User: The target is an ESX-1 secretion-associated protein from Mycobacteriales, possibly a single domain of it: MTSPKDQTPQQQDRYEIFNRNRTIGVSTVPGGAVNGVFLHESVRQMNERNLTREILSVASVASMRGRLGVRERMEAAAAANGTTVPASAFEVLPDAPTAEQYEQYKRETLRY
The starting design is a 77-residue minibinder: MRRRRLKAVLFRALFELFANSGEFGSFRISIEDDNGPTFSRTVDFSPHMDSAASGPSEEPFEDKLVDMLDEILDLLR

Backbone model:
């Protein structure tokens, strides 16, 4: 009866973040490690410094999304058990942002 | 941007991403043009358990990244 979504070992949680015009994307796993990069060929037209900065900026946002993903997984597991995650649990997780912190960082960093 | 400069930019950026992440595993690079189809190459940086040869030590990430970029940039030709 319960959804097996959280129990499916074949599913990969991946967080894909793109710059505004979607010419550069980075994917991460929960925790923020990078496991993929997407490039549209038009990046050949970019200035070298801008291309480097854009890749790193998108990656930084994707990494933070992955760290938010750990918080989300903990909160989902607690909700499935009818409980909540105590705030103190996040104090021992390095760099586990809230969704609000992530969204502000994304806006500031990618200049949407 | 010329191929050589693009390779250098991508190497520096992607190496920095790997160095900060420290994770081994599949690393996928996808490239596409305006017509849609994605050129996608996945390089596994995990140990190859099914290697028949015991000899070749696993390449450093830097060398794997160079090889991957050469392959991808050749496909963009």
């Amino acid at each position: 009866m319960t959804s097996p979504k959280d129990q499916t070992p074949q599913q990969q949680d991946r967080y894909e973040i793109f710059n505004r015009n979607r010419t550069i994307g980075v994917s991460t796993v929960p925790g923020g490690a990078v496991n993929g990069v997407f490039l549209h060929e038009s990046v050949r037209q970019m200035n070298e410094r801008n291309l480097t900065r854009e890749i790193l900026s998108v990656a930084s946002v994707a990494s933070m999304r992955g760290r938010l993903g750990v918080r989300e997984r903990m909160e989902a597991a607690a909700a499935a058990n009818g409980t909540t995650v105590p705030a103190s649990a996040f104090e021992v997780l390095p760099d586990a942002p809230t969704a609000e912190q992530y969204e502000q960082y994304k806006r500031e960093t990618l200049r949407y | 941007m010329r191929r050589r400069r693009l390779k250098a930019v991508l190497f520096r950026a992607l190496f920095e991403l790997f160095a900060n992440s420290g994770e081994f595993g599949s690393f996928r690079i996808s490239i596409e043009d305006d017509n849609g189809p994605t050129f996608s190459r996945t390089v596994d940086f995990s140990p190859h358990m099914d290697s028949a040869a015991s000899g070749p030590s696993e390449e450093p990430f830097e060398d794997k990244l160079v090889d991957m970029l050469d392959e991808i940039l050749d496909l963009l030709r």
How does it sit?

Expert: Every structure and binding effect here is computed, and none is measured. The binder's first strand pairs with target N35 to E41 through backbone hydrogen bonds from R28, S30 and E32. Its first helix lays V9, A13, E16 and L17 along the target helix, from E48 to A59, while L10 and L14 rest on target L39 and V37. Binder R5 forms a salt bridge with target E48. This design is the first incumbent, the best so far, against which variants are compared.

User: Quick question: does I31E make the binder bind better?

Expert: No, it is predicted to bind worse. Binder I31, on the pairing strand, grazes target L39, and with glutamate there the complex cannot be placed reliably. A negative charge probably suits neither that leucine nor the nearby target E41.

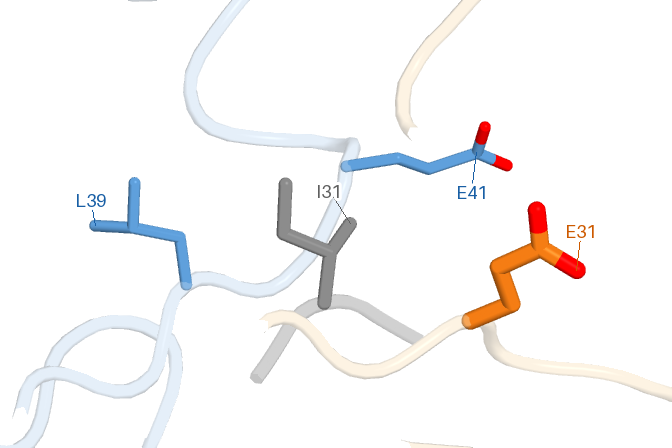
I31E overlaid on the incumbent's pose near target L39 and E41, with the old side chain gray, the new one orange and target residues blue. Here and below, any dashes link polar atoms that lie close in one sampled model; some don't hold up in repeat predictions, and the text doesn't count them.

User: Would E16M be a gain or a loss?

Expert: Neither, by prediction. Binder E16 leans on target L56, whereas methionine finds no lasting partner. Elsewhere, binder I31 settles against target L39. The E16 contact appears dispensable.

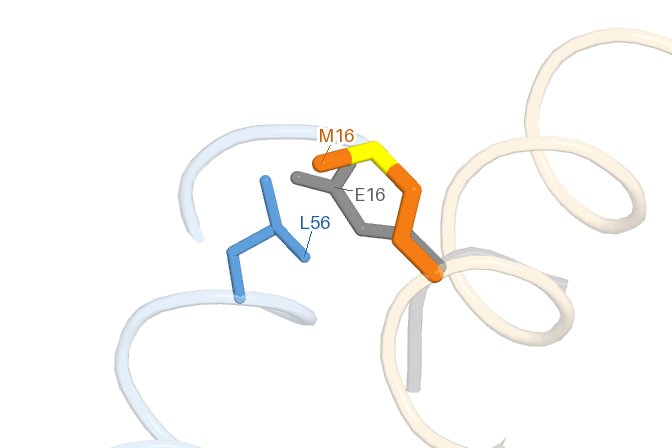
E16M beside target L56.

User: Does F27V leave affinity intact?

Expert: Yes, predicted affinity holds. Binder F27 lies against target N35 and V37, and valine touches V34, N35 and G36 instead. Binder I31 gains target L39, while M1 stops packing on target R44. A smaller nonpolar group seems sufficient at this end of the strand.

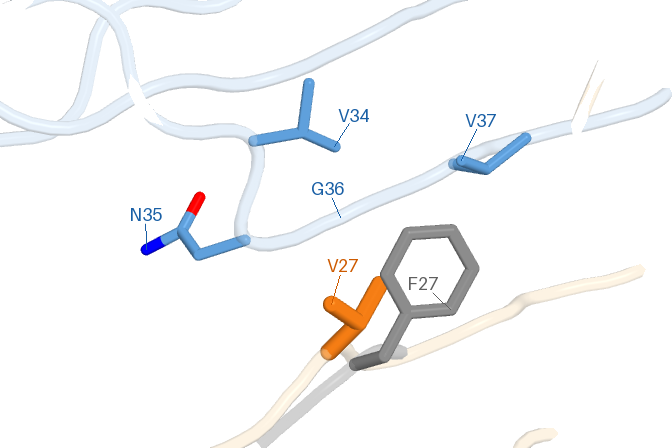
F27V with target V34, N35, G36 and V37.

User: How would binding shift with R28Y?

Expert: It would probably not shift, according to the prediction. Tyrosine keeps the backbone bonds to target N35 and V37, removes a positive charge near target R14, and packs against N35 and G36. Binder M1 trades packing on target R44 for N47, and I31 gains target L39. None of this adds up to an advantage, so the starting design remains the incumbent.

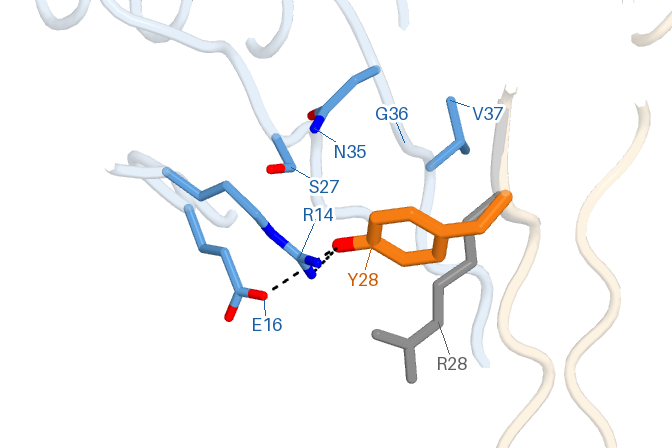
R28Y among target R14, N35, G36 and V37.

User: Does V9K improve binding?

Expert: No, modelled binding falls. Binder V9 nestles among E48, L51 and T52 on the target helix, and the lysine variant has no dependable pose. Although E48 offers an opposite charge, the spot seems to need compact, nonpolar packing.

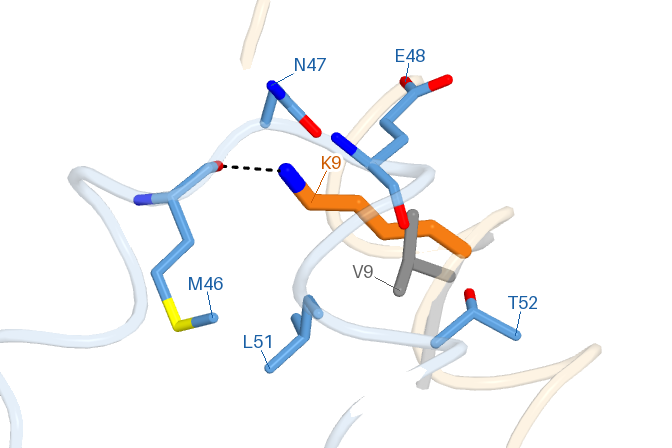
V9K near target E48, L51 and T52.

User: Is M1Y+L17N a gain or a loss?

Expert: A predicted loss. In the incumbent, binder M1 packs against target R44 and E48 and makes a backbone bond to R44, while L17 touches target V34 and A59. The variant's placement is uncertain. Asparagine may be too polar for those neighbours, but either edit could be responsible.

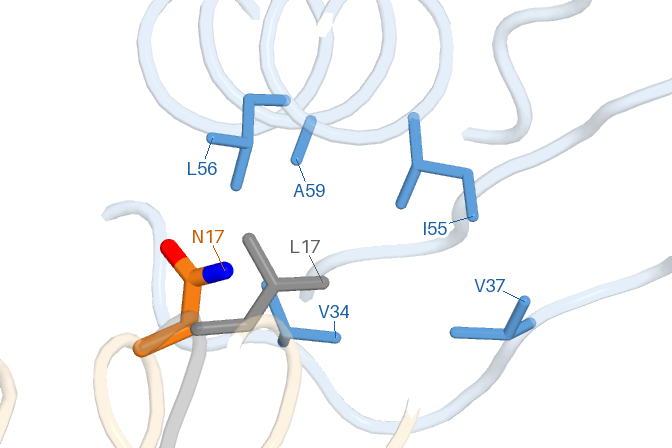
L17N overlaid on the incumbent's pose near target V34, I55, L56 and A59.

User: Does affinity survive M1Q+L17W?

Expert: No, computed affinity drops. The same M1 and L17 contacts are at stake, and again no trustworthy pose emerges. Tryptophan is hydrophobic but may be too bulky between target V34 and A59. Since both variants also replace M1, neither isolates position 17.

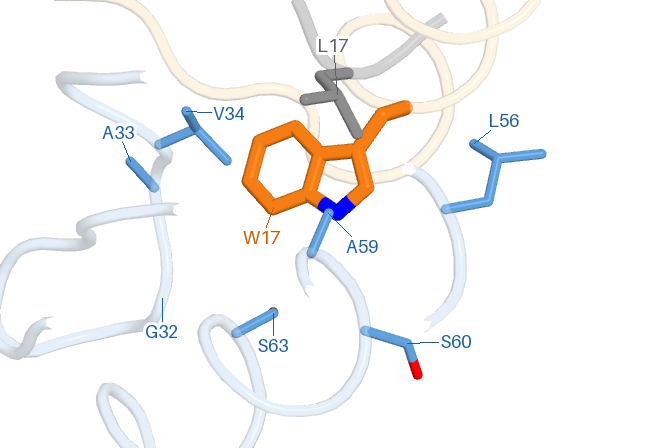
L17W near target V34, L56 and A59.

User: What would S30E+D34L do to binding?

Expert: Little change is expected. Like the serine, binder E30 bonds through its backbone to target V37 and L39 and packs on F38. Binder L34 replaces a hydrogen bond to target H40 with packing, and D33 loses its packing on target E41. Strand pairing uses the main chain, which may explain the tolerance.

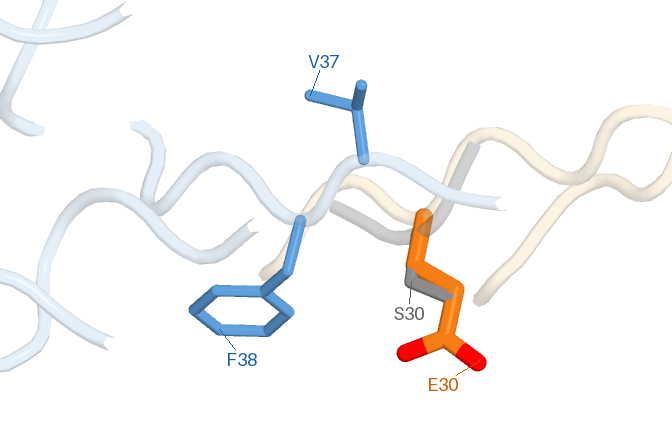
S30E beside target V37 and F38.

User: Does S26T make it bind better?

Expert: No, predicted binding stays about the same. Serine and threonine at this strand position both just brush target N35, so the added methyl has little to work with. Binder M1 loses its packing on target R44, at no evident cost.

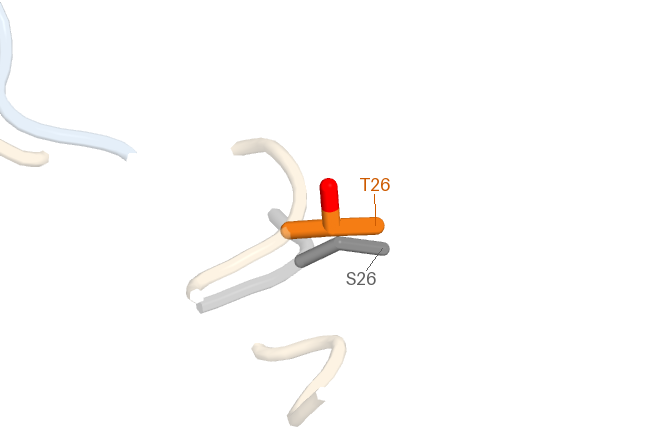
S26T, with no target residue close enough to be drawn.

User: Would L10F be a gain or a loss?

Expert: A loss, in the prediction. Binder L10 reaches from the helix to target L39, and with phenylalanine the binding arrangement becomes uncertain. Both are hydrophobic, so the likely trouble is fitting a broad, rigid ring between the target's strand and helix.

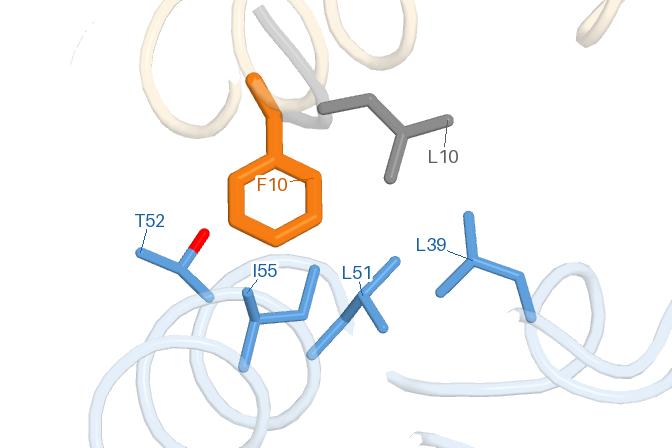
L10F overlaid on the incumbent's pose among target L39, L51, T52 and I55.

User: Does I29F leave affinity where it is?

Expert: No, predicted affinity increases greatly. Binder I29, on the pairing strand, only skims target V37, while phenylalanine packs against both V37 and L39. The ring plausibly covers a hydrophobic patch that isoleucine leaves underfilled. This variant becomes the incumbent.

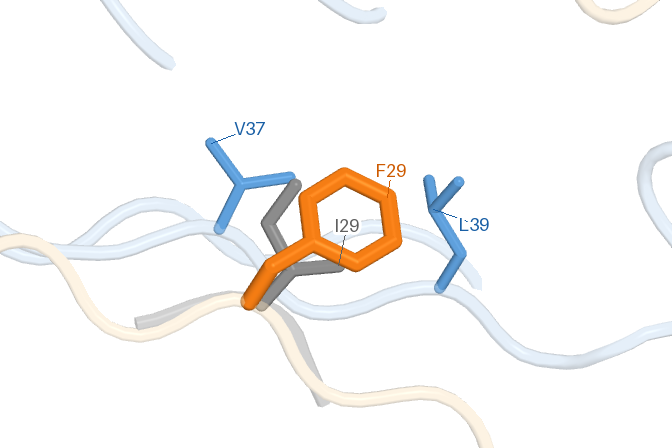
I29F against target V37 and L39.

User: With F29 in place, how would L10F shift binding?

Expert: It would likely weaken it sharply, the prediction says. The leucine's contact with target L39 again gives way to an unresolved pose. Binder positions 10 and 29 both meet L39, yet only 29 seems to have room for a ring.

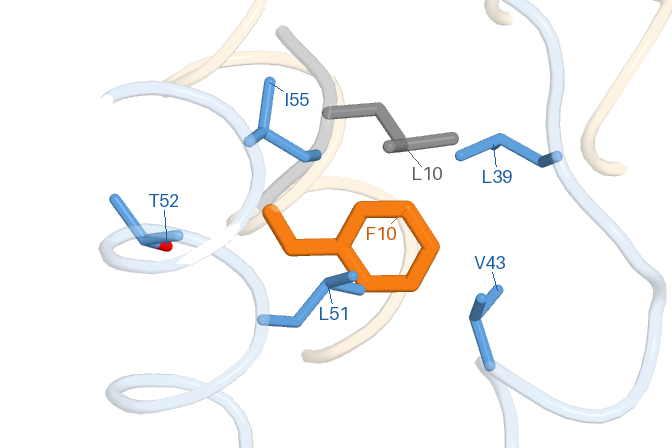
L10F overlaid on the incumbent's pose near target L39, V43, L51 and I55.

User: Does V9S help binding?

Expert: No, it is predicted to bind far worse. Binder V9 packs on target E48, L51 and T52, and serine yields no reliable placement. With both a long charged residue and a small polar one faring poorly, valine's nonpolar bulk looks important.

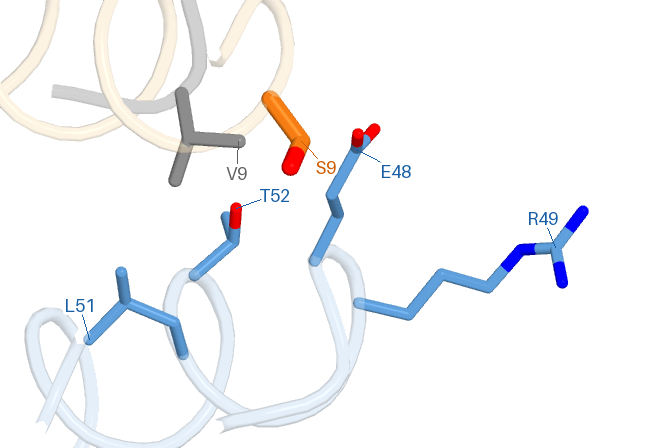
V9S overlaid on the incumbent's pose near target E48, L51 and T52.

User: Is R28Y a gain or a loss on this incumbent?

Expert: A large predicted loss. The backbone bonds to target N35 and V37 persist, but tyrosine now lies on target F38, and binder E32 loses its own contact with F38. The ring may compete for that surface, though this hardly explains so big a drop. An edit that is neutral on the starting design need not stay neutral next to F29.

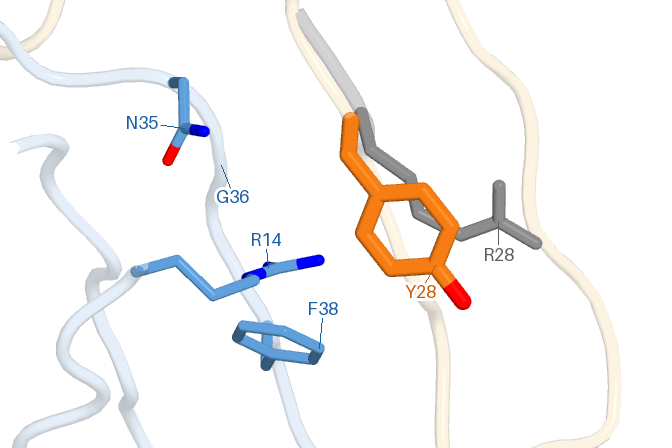
R28Y with target R14, N35, G36 and F38.

User: Does A13R leave affinity intact?

Expert: No, modelled affinity drops steeply. Binder A13 sets its methyl against target I55, and the arginine variant cannot be positioned with confidence. The helices probably approach too closely here for a long, charged side chain.

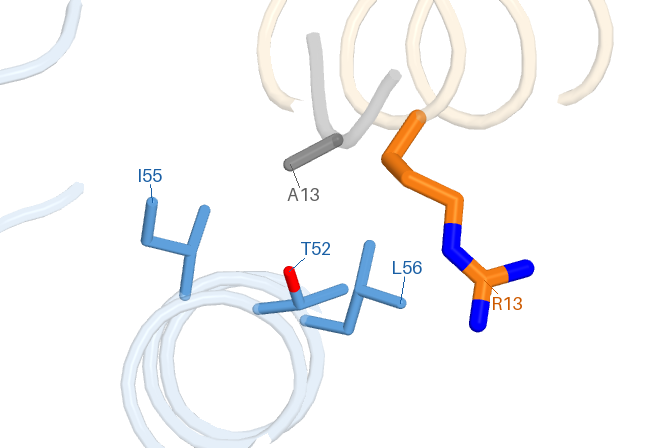
A13R overlaid on the incumbent's pose near target T52, I55 and L56.

User: How would binding shift with N20R?

Expert: It is predicted to strengthen. Binder N20, farther along the helix, has no consistent target contact, whereas arginine lightly touches target L56. Binder V9 also loses target T52. These small changes do not really explain the gain. The variant becomes the incumbent, carrying I29F+N20R.

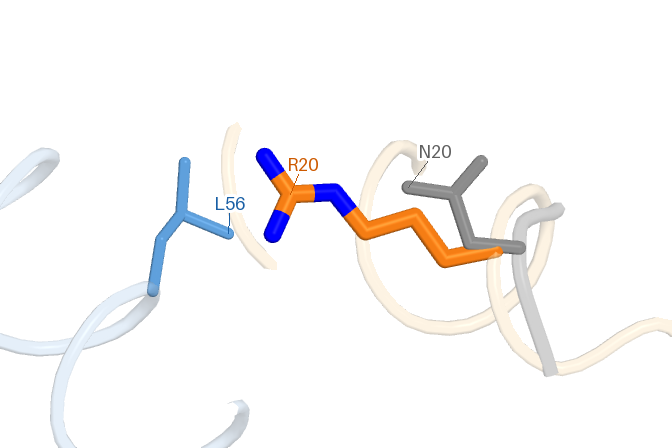
N20R near target L56.

User: Does E23A make it bind better?

Expert: No, computed binding is much worse. Binder E23, in the loop after the helix, rests on target A33, while alanine only grazes V34. Distant contacts shift too: binder I31 and E32 stop packing on target E41 and H40, D34 moves away from E41's like charge, and V9 and D33 pick up target T52 and E41. The glutamate may help set how the whole binder sits.

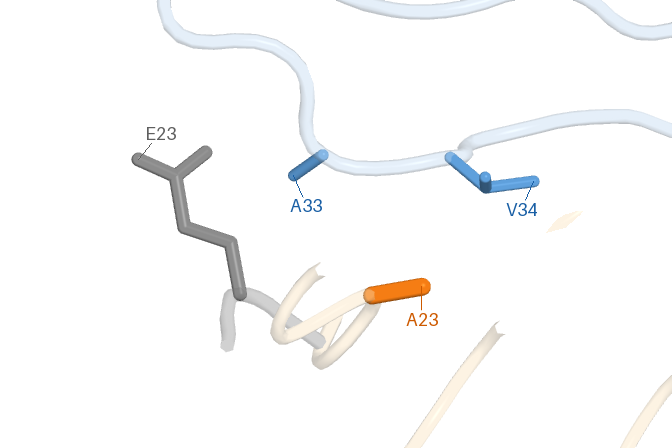
E23A near target A33 and V34, with the incumbent overlaid on the variant's pose.

User: Would R28N+D33S be a gain or a loss?

Expert: A predicted gain. Binder N28 keeps the backbone bonds to target N35 and V37. Binder D33 holds a negative charge close to target E41, whereas neutral serine just brushes H40 and E41. Relief of that repulsion is a plausible reason, but neither edit appears alone, so the credit cannot be divided. Both join the incumbent.

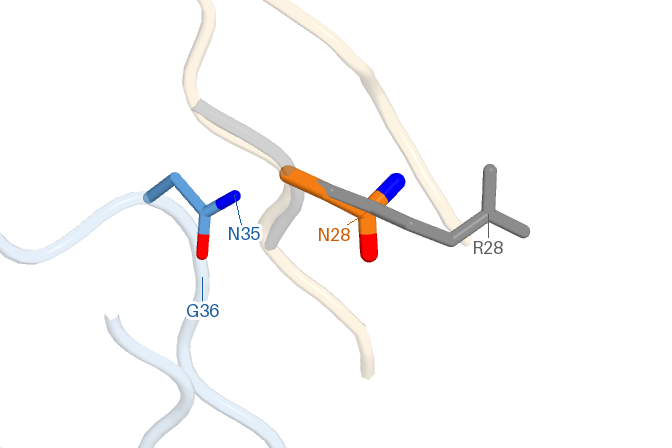
R28N beside target N35 and G36.

User: Does R5K+E32D preserve affinity?

Expert: No, predicted affinity drops. Binder K5 retains the salt bridge to target E48, and D32 retains both the packing on target F38 and H40 and the backbone bonds to L39 and E41. Binder R77 loses a backbone hydrogen bond to target R44, while S33 gains packing on target E41 and D34 a hydrogen bond to H40. The shorter side chains may fit less well, but the contacts reveal no clear cause.

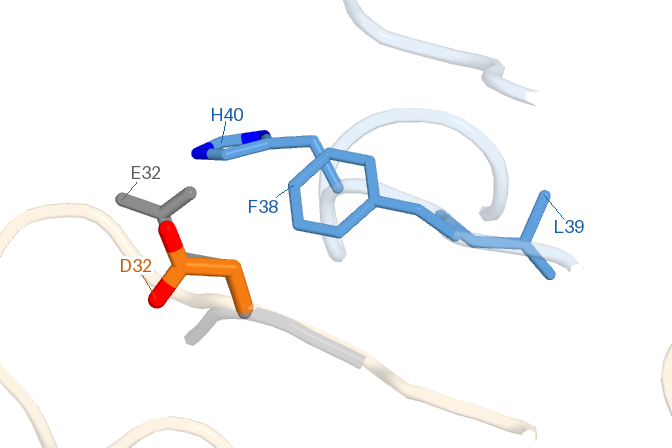
E32D with target F38, L39 and H40.

User: Which design comes out best overall?

Expert: The one carrying N20R+R28N+I29F+D33S, which has a confidently modelled interface and is predicted to bind far better than the start: MRRRRLKAVLFRALFELFARSGEFGSFNFSIESDNGPTFSRTVDFSPHMDSAASGPSEEPFEDKLVDMLDEILDLLR

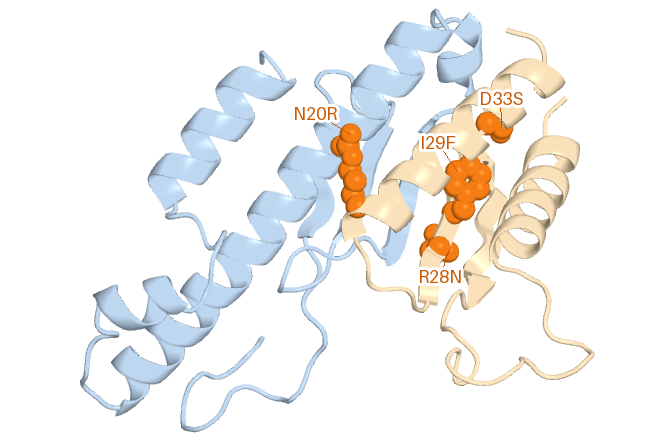
The whole final complex, with the target pale blue, the binder pale orange and the side chains that differ from the start as orange spheres.

User: What does this target want from a binder?

Expert: The predictions favor a strand that pairs with target N35 to E41 through binder positions 28, 30 and 32, backed by hydrophobic side chains. Phenylalanine at 29, covering target V37 and L39, gives the clearest gain, and position 31 does better with isoleucine than with an acid.

On the binder's helix, they favor a close nonpolar fit: valine at 9 against target L51, leucine at 10 against L39, and alanine at 13 against I55. L17 is worth keeping, though the evidence comes from paired edits that also replace M1.

Around that core, they favor binder R20, E23, and N28 together with S33, with R5 and E32 preferred to the shorter pair. Positions 16, 26, 27, 30 and 34 tolerate the edits tried on the starting design. The things to avoid are polar or charged residues at 9, a long charged one at 13, a ring at 10, alanine at 23, and tyrosine at 28 once F29 is present.